Biochemist: Which surface of the target does this nanobody cover? The target is large ribosomal subunit protein bL21c.

Target sequence: MKYAIVEISGRQFWIETGKYYDLNRIPTELEKEIILNRVLLANNDGEILIGKPYLDSVKVKGKILEHLRGRKTIVYKMRPKKKTRKKQGHRQDLTRVLIEEIKIN

Starting nanobody: QVQLQESGGGLVQPGGSLRLSCAASGFTFDNAVDSWVRQAPGEGREWVSSIFTGSGNTYYADSVKGRFTIARDNVKNTLYLLMDSLKSDDTAVYYCARYDFDTPKLSWGQGTQVTVSS

Structural biologist: The modelled site is mostly strands, including target Tyr3, Ile5, Gln12, Trp14, Leu40, Leu41 and Ile50, with loop residues such as Pro53 alongside. All the structures and outcomes we discuss are computed, and none is measured. Numbering runs sequentially along each chain, without an antibody scheme. Each variant is compared with the incumbent, the best design so far.

Biochemist: Briefly, how does F101D, in the binder's CDR3, change binding?

Structural biologist: The starting design has no reliable placement on the target, so I can't assign partners to Phe101. The edit erodes predicted binding. The aspartate variant can't be placed either, so contacts offer no explanation.

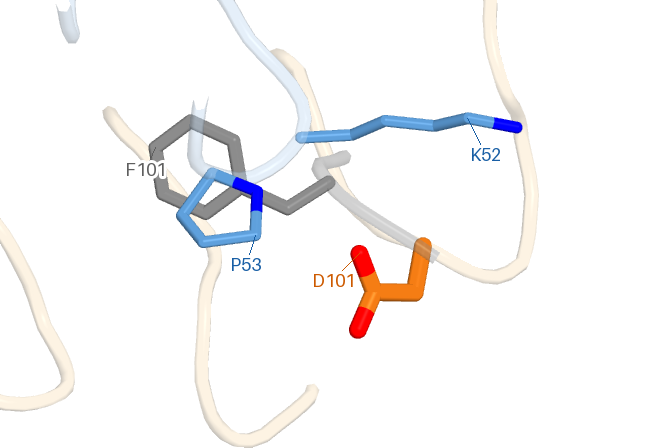
F101D near target Lys52 and Pro53, with the old binder laid onto the new pose, the old side chain gray, the new one orange and target residues blue. In every panel, a dashed line is a polar contact in that particular model; the description keeps to bonds found in a majority of the models.

Biochemist: I'm deciding whether to order F101L. Does it bind better or worse than the incumbent?

Structural biologist: Worse; predicted binding drops. Leucine keeps the position hydrophobic while giving up the ring, but the pose remains uncertain, and so does the reason.

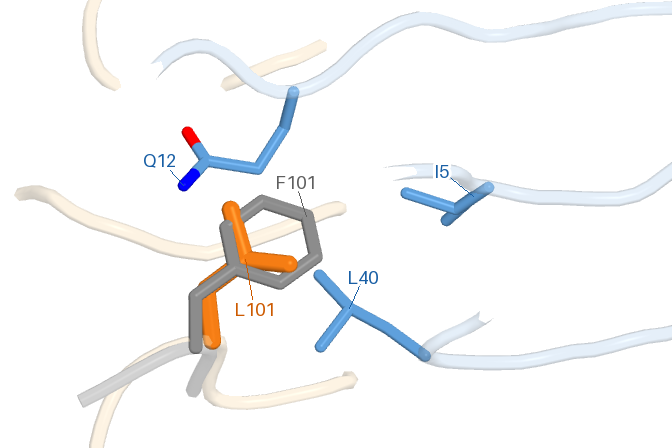
F101L with target Ile5, Gln12 and Leu40.

Biochemist: Should I expect F52P, in CDR2, to boost binding?

Structural biologist: The partners of binder Phe52 are also unknown in the starting design. No, expect a decline. The variant has no dependable pose. Proline removes the aromatic ring and constrains the backbone, and either might contribute.

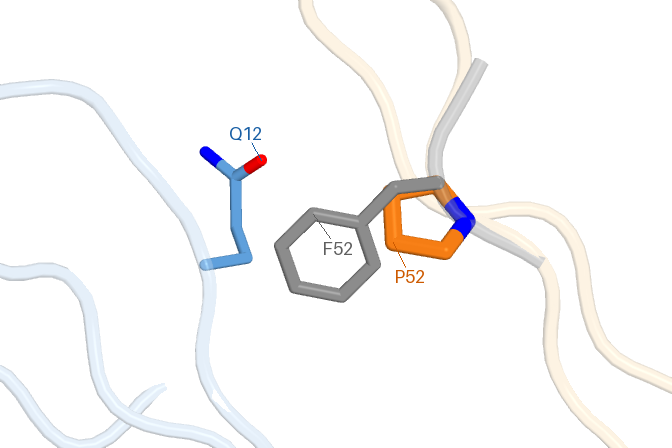
F52P near target Gln12, with the old binder laid onto the new pose.

Biochemist: Is F101W worse at binding than the incumbent?

Structural biologist: Yes, it's predicted to be worse. Tryptophan offers a larger aromatic surface, yet the binder's placement stays unresolved, so I can't say whether crowding is responsible.

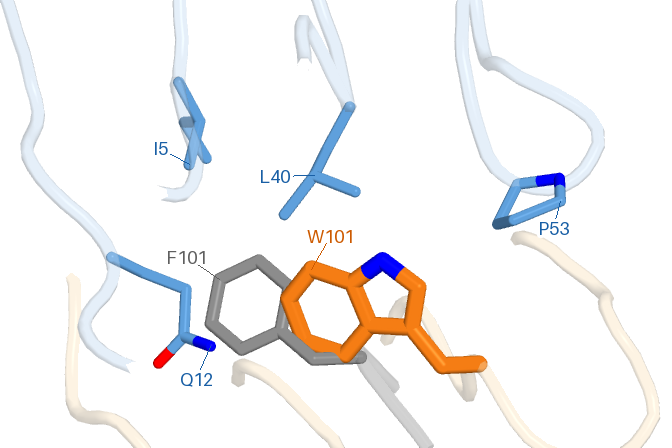
F101W with target Ile5, Gln12, Leu40 and Pro53.

Biochemist: Does F101E bind the target less well than the incumbent?

Structural biologist: Yes, less well in the prediction, and again without a trustworthy pose. Glutamate reaches farther than aspartate with the same charge. Since uncharged replacements also lose, charge is unlikely to be the whole explanation.

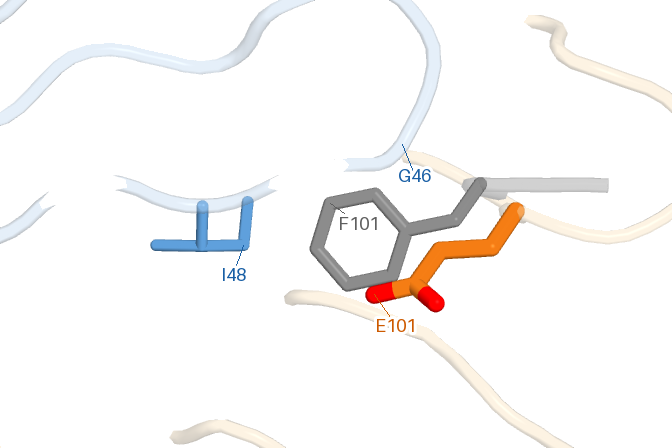
F101E near target Gly46 and Ile48, with the old binder laid onto the new pose.

Biochemist: What does Y99W, also in CDR3, do to binding?

Structural biologist: Binder Tyr99 has no contacts I can vouch for. The edit erodes modelled binding. Exchanging the phenol for a bulkier indole leaves the pose undetermined, so extra aromatic area alone doesn't seem to help.

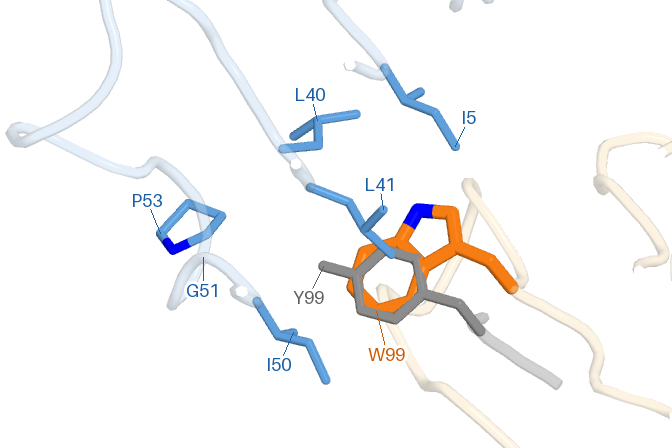
Y99W with target Ile5, Leu40, Leu41, Ile50, Gly51 and Pro53.

Biochemist: If I order Y99G, am I getting a better or worse binder?

Structural biologist: Worse; computed binding drops, and the starting design remains the incumbent. Glycine removes the side chain and may loosen the loop, though without a credible pose that is conjecture.

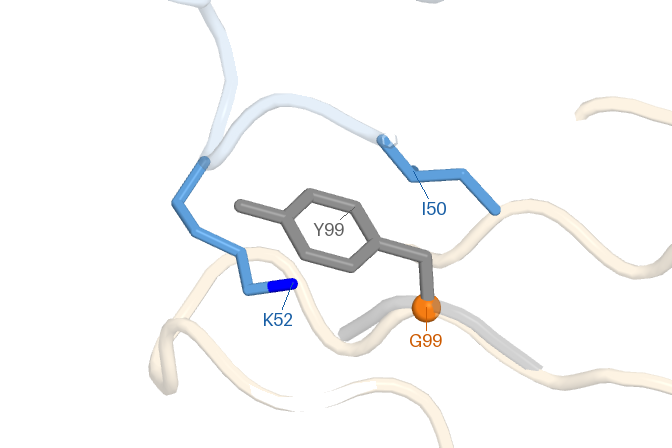
Y99G near target Ile50 and Lys52, with the old binder laid onto the new pose.

Biochemist: Is a boost likely from F101V?

Structural biologist: No, expect binding to decline. Valine is hydrophobic, but shorter than phenylalanine and branched close to the backbone. The modelled complex is too uncertain to show whether either difference matters.

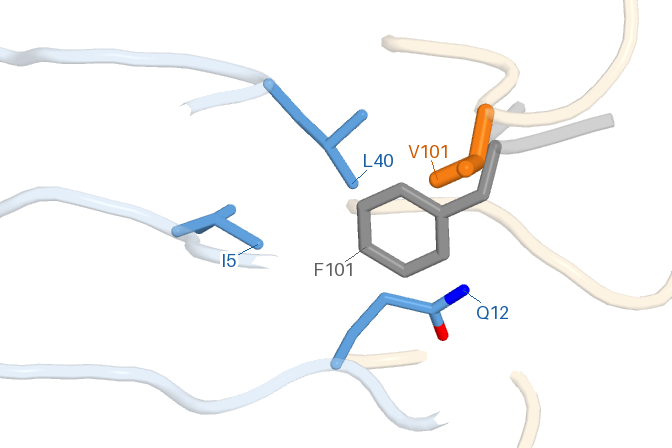
F101V with target Ile5, Gln12 and Leu40.

Biochemist: Is Y99F a worse binder than the incumbent?

Structural biologist: No, it's predicted to be far better, and it becomes the incumbent. The binder now takes a well-defined pose, with its Phe99 resting against target Leu40, Leu41 and Ile50. The edit removes only a hydroxyl, which is costly to bury without a hydrogen-bond partner. I infer that this hydrophobic patch suits a plain phenyl ring, with tryptophan perhaps too large and glycine unable to fill it.

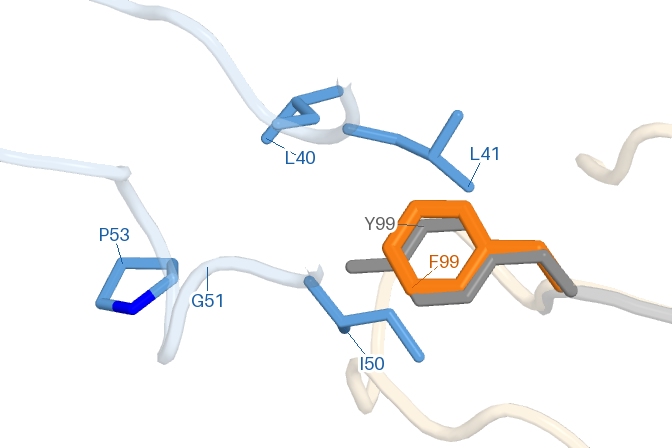
Y99F with target Leu40, Leu41, Ile50, Gly51 and Pro53.

Biochemist: With Y99F carried forward, does adding F52Y make it bind less well?

Structural biologist: In the incumbent, binder Phe52 lies against target Ile5, Gln12 and Trp14. Yes, the variant is predicted to bind far less well. It no longer has a reliable placement. The added hydroxyl may crowd that site or become buried without a partner.

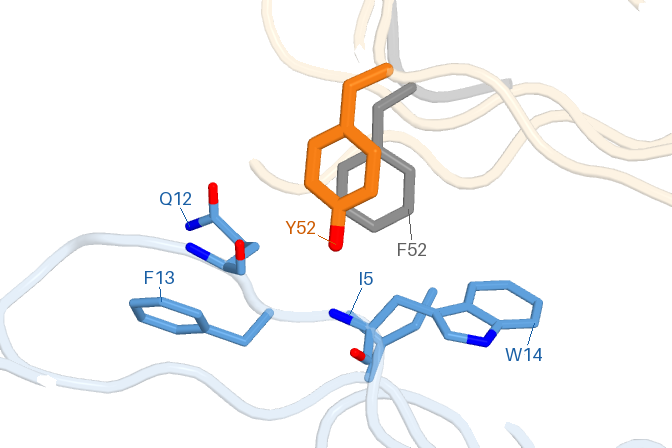
F52Y with target Ile5, Gln12, Phe13 and Trp14.

Biochemist: How does F101D change binding now that the binder has Phe99?

Structural biologist: Here binder Phe101 contacts target Ile5 and Gln12. The edit erodes predicted binding severely, and the pose becomes uncertain. A short, charged side chain is probably a poor cover for the nonpolar surface of Ile5.

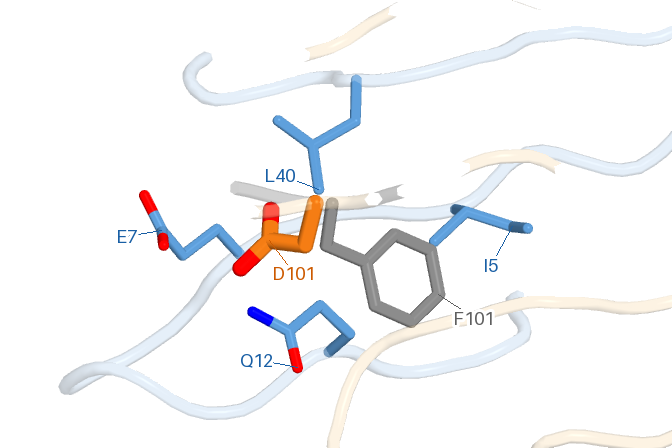
F101D with target Ile5, Glu7, Gln12 and Leu40, the variant laid onto the earlier design's pose.

Biochemist: I'm considering ordering F52L. Is it better or worse than the incumbent?

Structural biologist: It replaces the ring that meets target Ile5, Gln12 and Trp14. Far worse; predicted binding drops sharply. Binder Leu52 keeps no consistent contact with the target. Hydrophobicity alone seems insufficient here, and the reach and flat shape of phenylalanine probably matter.

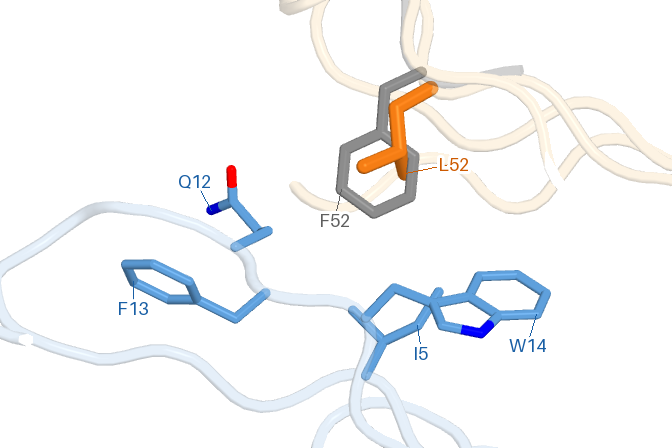
F52L with target Ile5, Gln12, Phe13 and Trp14.

Biochemist: Should I expect a boost from N31D, in CDR1?

Structural biologist: Binder Asn31 only grazes target Gln12. No, expect a decline in binding. Asp31 grazes the same residue, so the contacts don't explain the loss. Trading a neutral amide for a charge that is harder to strip of water is one possibility.

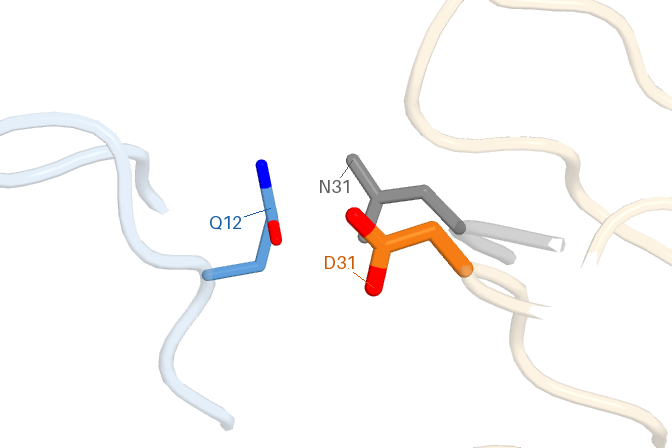
N31D with target Gln12.

Biochemist: Is P104I, in CDR3, worse at binding than the incumbent?

Structural biologist: Binder Pro104 sits against target Pro53. No, the variant is predicted to be far better, and it takes over as incumbent. Ile104 keeps the Pro53 contact and also reaches target Leu40. It plausibly extends the hydrophobic cluster around binder Phe99, although releasing proline's backbone constraint could help too.

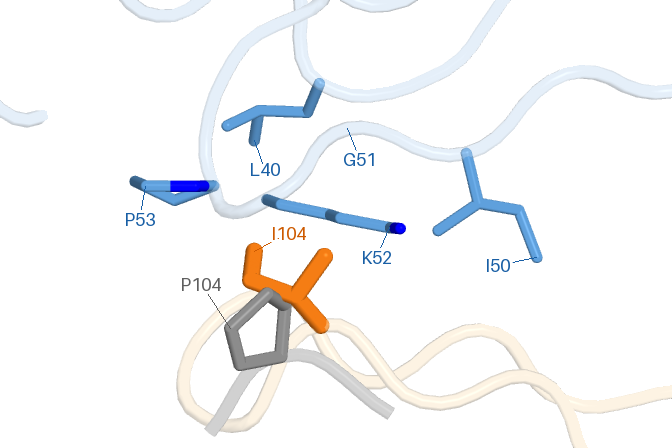
P104I with target Leu40, Ile50, Gly51, Lys52 and Pro53.

Biochemist: On top of Y99F and P104I, does the CDR2 variant Y59A bind less well?

Structural biologist: Binder Tyr59 leans on target Trp14. No, the variant binds better in the prediction and is the new incumbent. The pose shifts, and Ala59 touches both target Tyr3 and Trp14. Binder Asn31 gains a hydrogen bond to target Gln12, while the binder's framework Trp47 leaves target Met1, Tyr3 and Trp14 and picks up Lys2 and Asn43. The smaller side chain may let the binder seat more favorably, so the benefit could be spread across the interface.

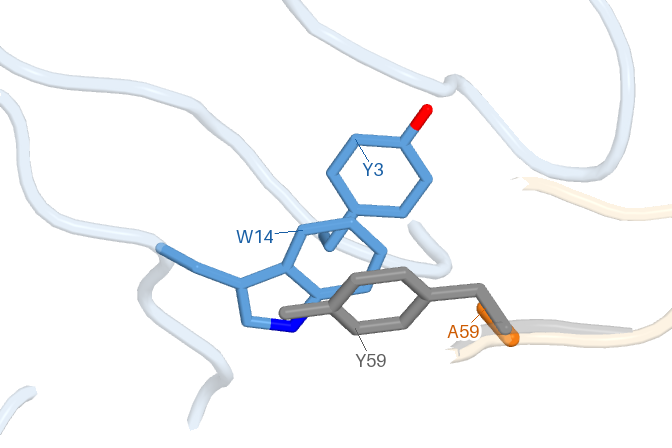
Y59A with target Tyr3 and Trp14, the old binder laid onto the new pose.

Biochemist: Keeping Y59A too, what does F52V do to binding?

Structural biologist: In the shifted pose, binder Phe52 meets target Gln12 and Trp14. The edit greatly erodes modelled binding, and the binder can't be placed with confidence. Valine is probably too short to stand in for the ring, which fits the loss with leucine.

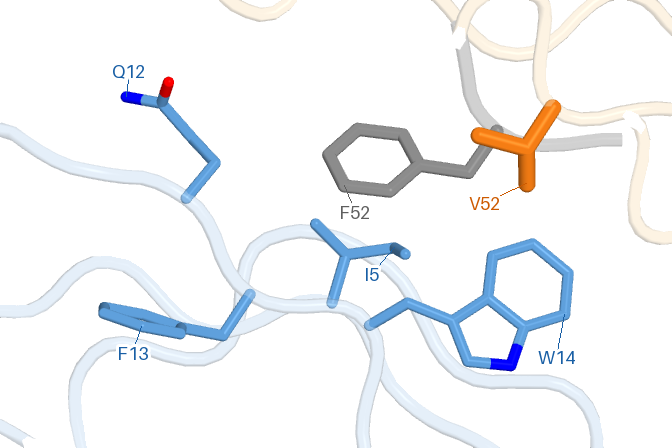
F52V with target Ile5, Gln12, Phe13 and Trp14.

Biochemist: Before I order S35M, in CDR1, does it bind better or worse?

Structural biologist: Binder Ser35 just brushes target Tyr3. Neither; predicted binding is about the same, so the incumbent stays. Met35 reaches target Ile48, and binder Phe99 regains a contact with target Leu40. The cost of accommodating a long, flexible side chain may offset that extra packing.

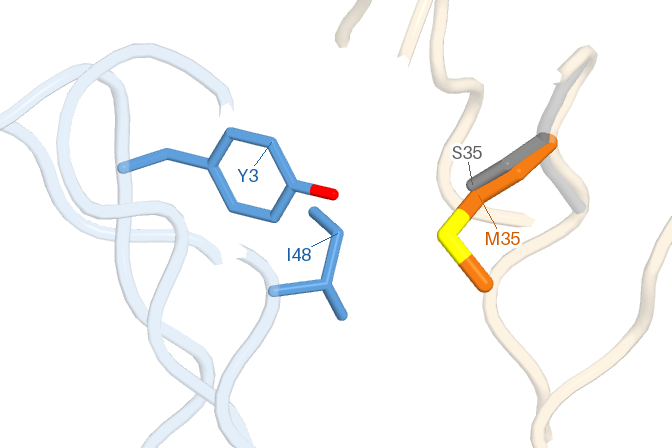
S35M with target Tyr3 and Ile48.

Biochemist: Would you expect T58I, in CDR2, to boost binding?

Structural biologist: Binder Thr58 makes only glancing contact with target Trp14. No, expect essentially no change, and the edit isn't kept. Ile58 is just as marginal to Trp14, which suggests that little of its added hydrophobic surface meets the target.

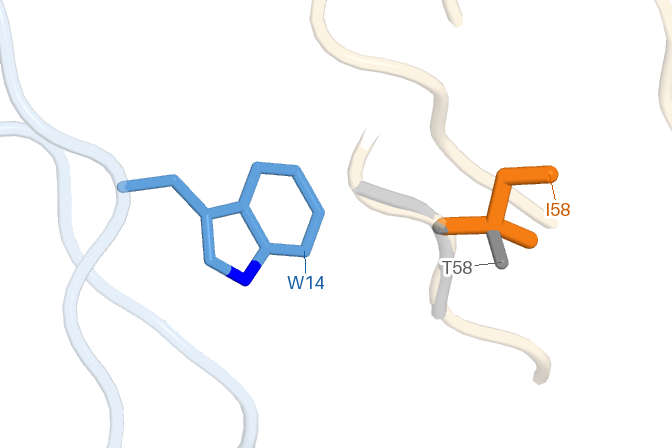
T58I with target Trp14.

Biochemist: Does F101I bind less well than the incumbent?

Structural biologist: Binder Phe101 now lies against target Ile5, Gln12 and Leu40. No, the variant is predicted to bind about as well, and the incumbent stands. Ile101 retains only the Gln12 contact, while binder Val33 gains one with target Tyr3, which may compensate. A ring at 101 therefore seems dispensable in this background.

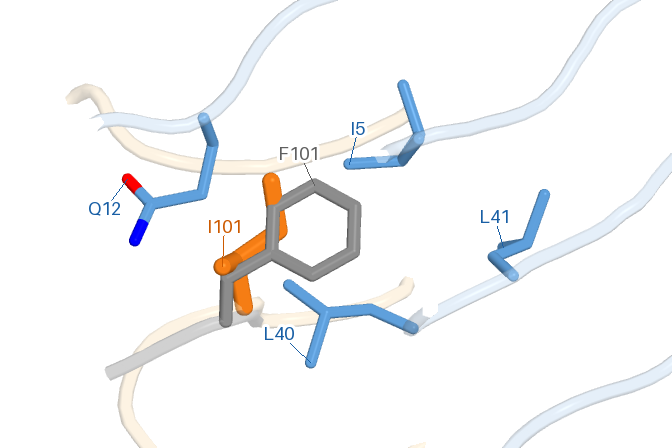
F101I with target Ile5, Gln12, Leu40 and Leu41.

Biochemist: Which design ranks best overall?

Structural biologist: The one carrying Y99F, P104I and Y59A. Its predicted binding is far better than that of the starting design, and its interface is modelled with confidence.

Its sequence is: QVQLQESGGGLVQPGGSLRLSCAASGFTFDNAVDSWVRQAPGEGREWVSSIFTGSGNTAYADSVKGRFTIARDNVKNTLYLLMDSLKSDDTAVYYCARFDFDTIKLSWGQGTQVTVSS

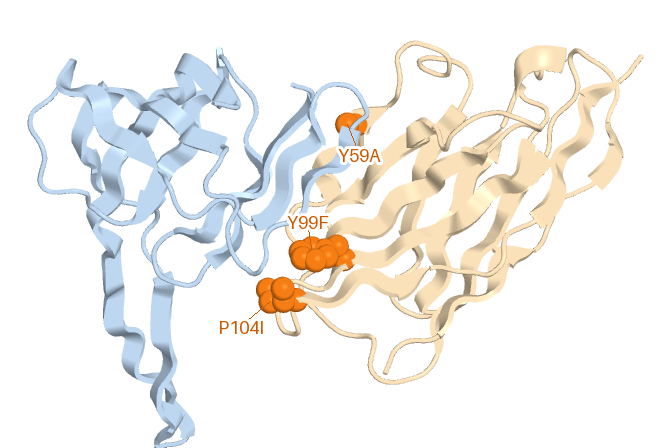
The whole final complex, with the target pale blue, the binder pale orange and the side chains that differ from the start as orange spheres.

Biochemist: So what does this target want from a binder?

Structural biologist: The predictions favor nonpolar side chains over the patch formed by target Leu40, Leu41, Ile50 and Pro53. The largest gains come from phenylalanine at binder position 99 and isoleucine at 104. In the best design, Phe99 covers target Leu41 and Ile50, Ile104 meets Pro53, and binder Leu106 also lies against Ile50. Target Leu40 is covered there by binder Phe101.

Around target Tyr3, Gln12 and Trp14, they favor phenylalanine at binder position 52 and a small alanine over tyrosine at 59. Binder Ser50 hydrogen-bonds to target Tyr3, binder Asn31 does so to Gln12, and binder Asp62 forms a salt bridge with Lys2. Of those polar residues, only Asn31 is probed by an edit.

The predictions argue against tyrosine, leucine, valine or proline at binder position 52, against tyrosine, tryptophan or glycine at 99, and against acidic residues at 31 or 101. Position 101 accepts phenylalanine or isoleucine in the best design, while leucine, valine and tryptophan lose in the poorly placed starting design, a less informative comparison. Added hydrophobic bulk at 35 or 58 brings no computed gain, so nonpolar surface appears to pay only where its shape fits the target.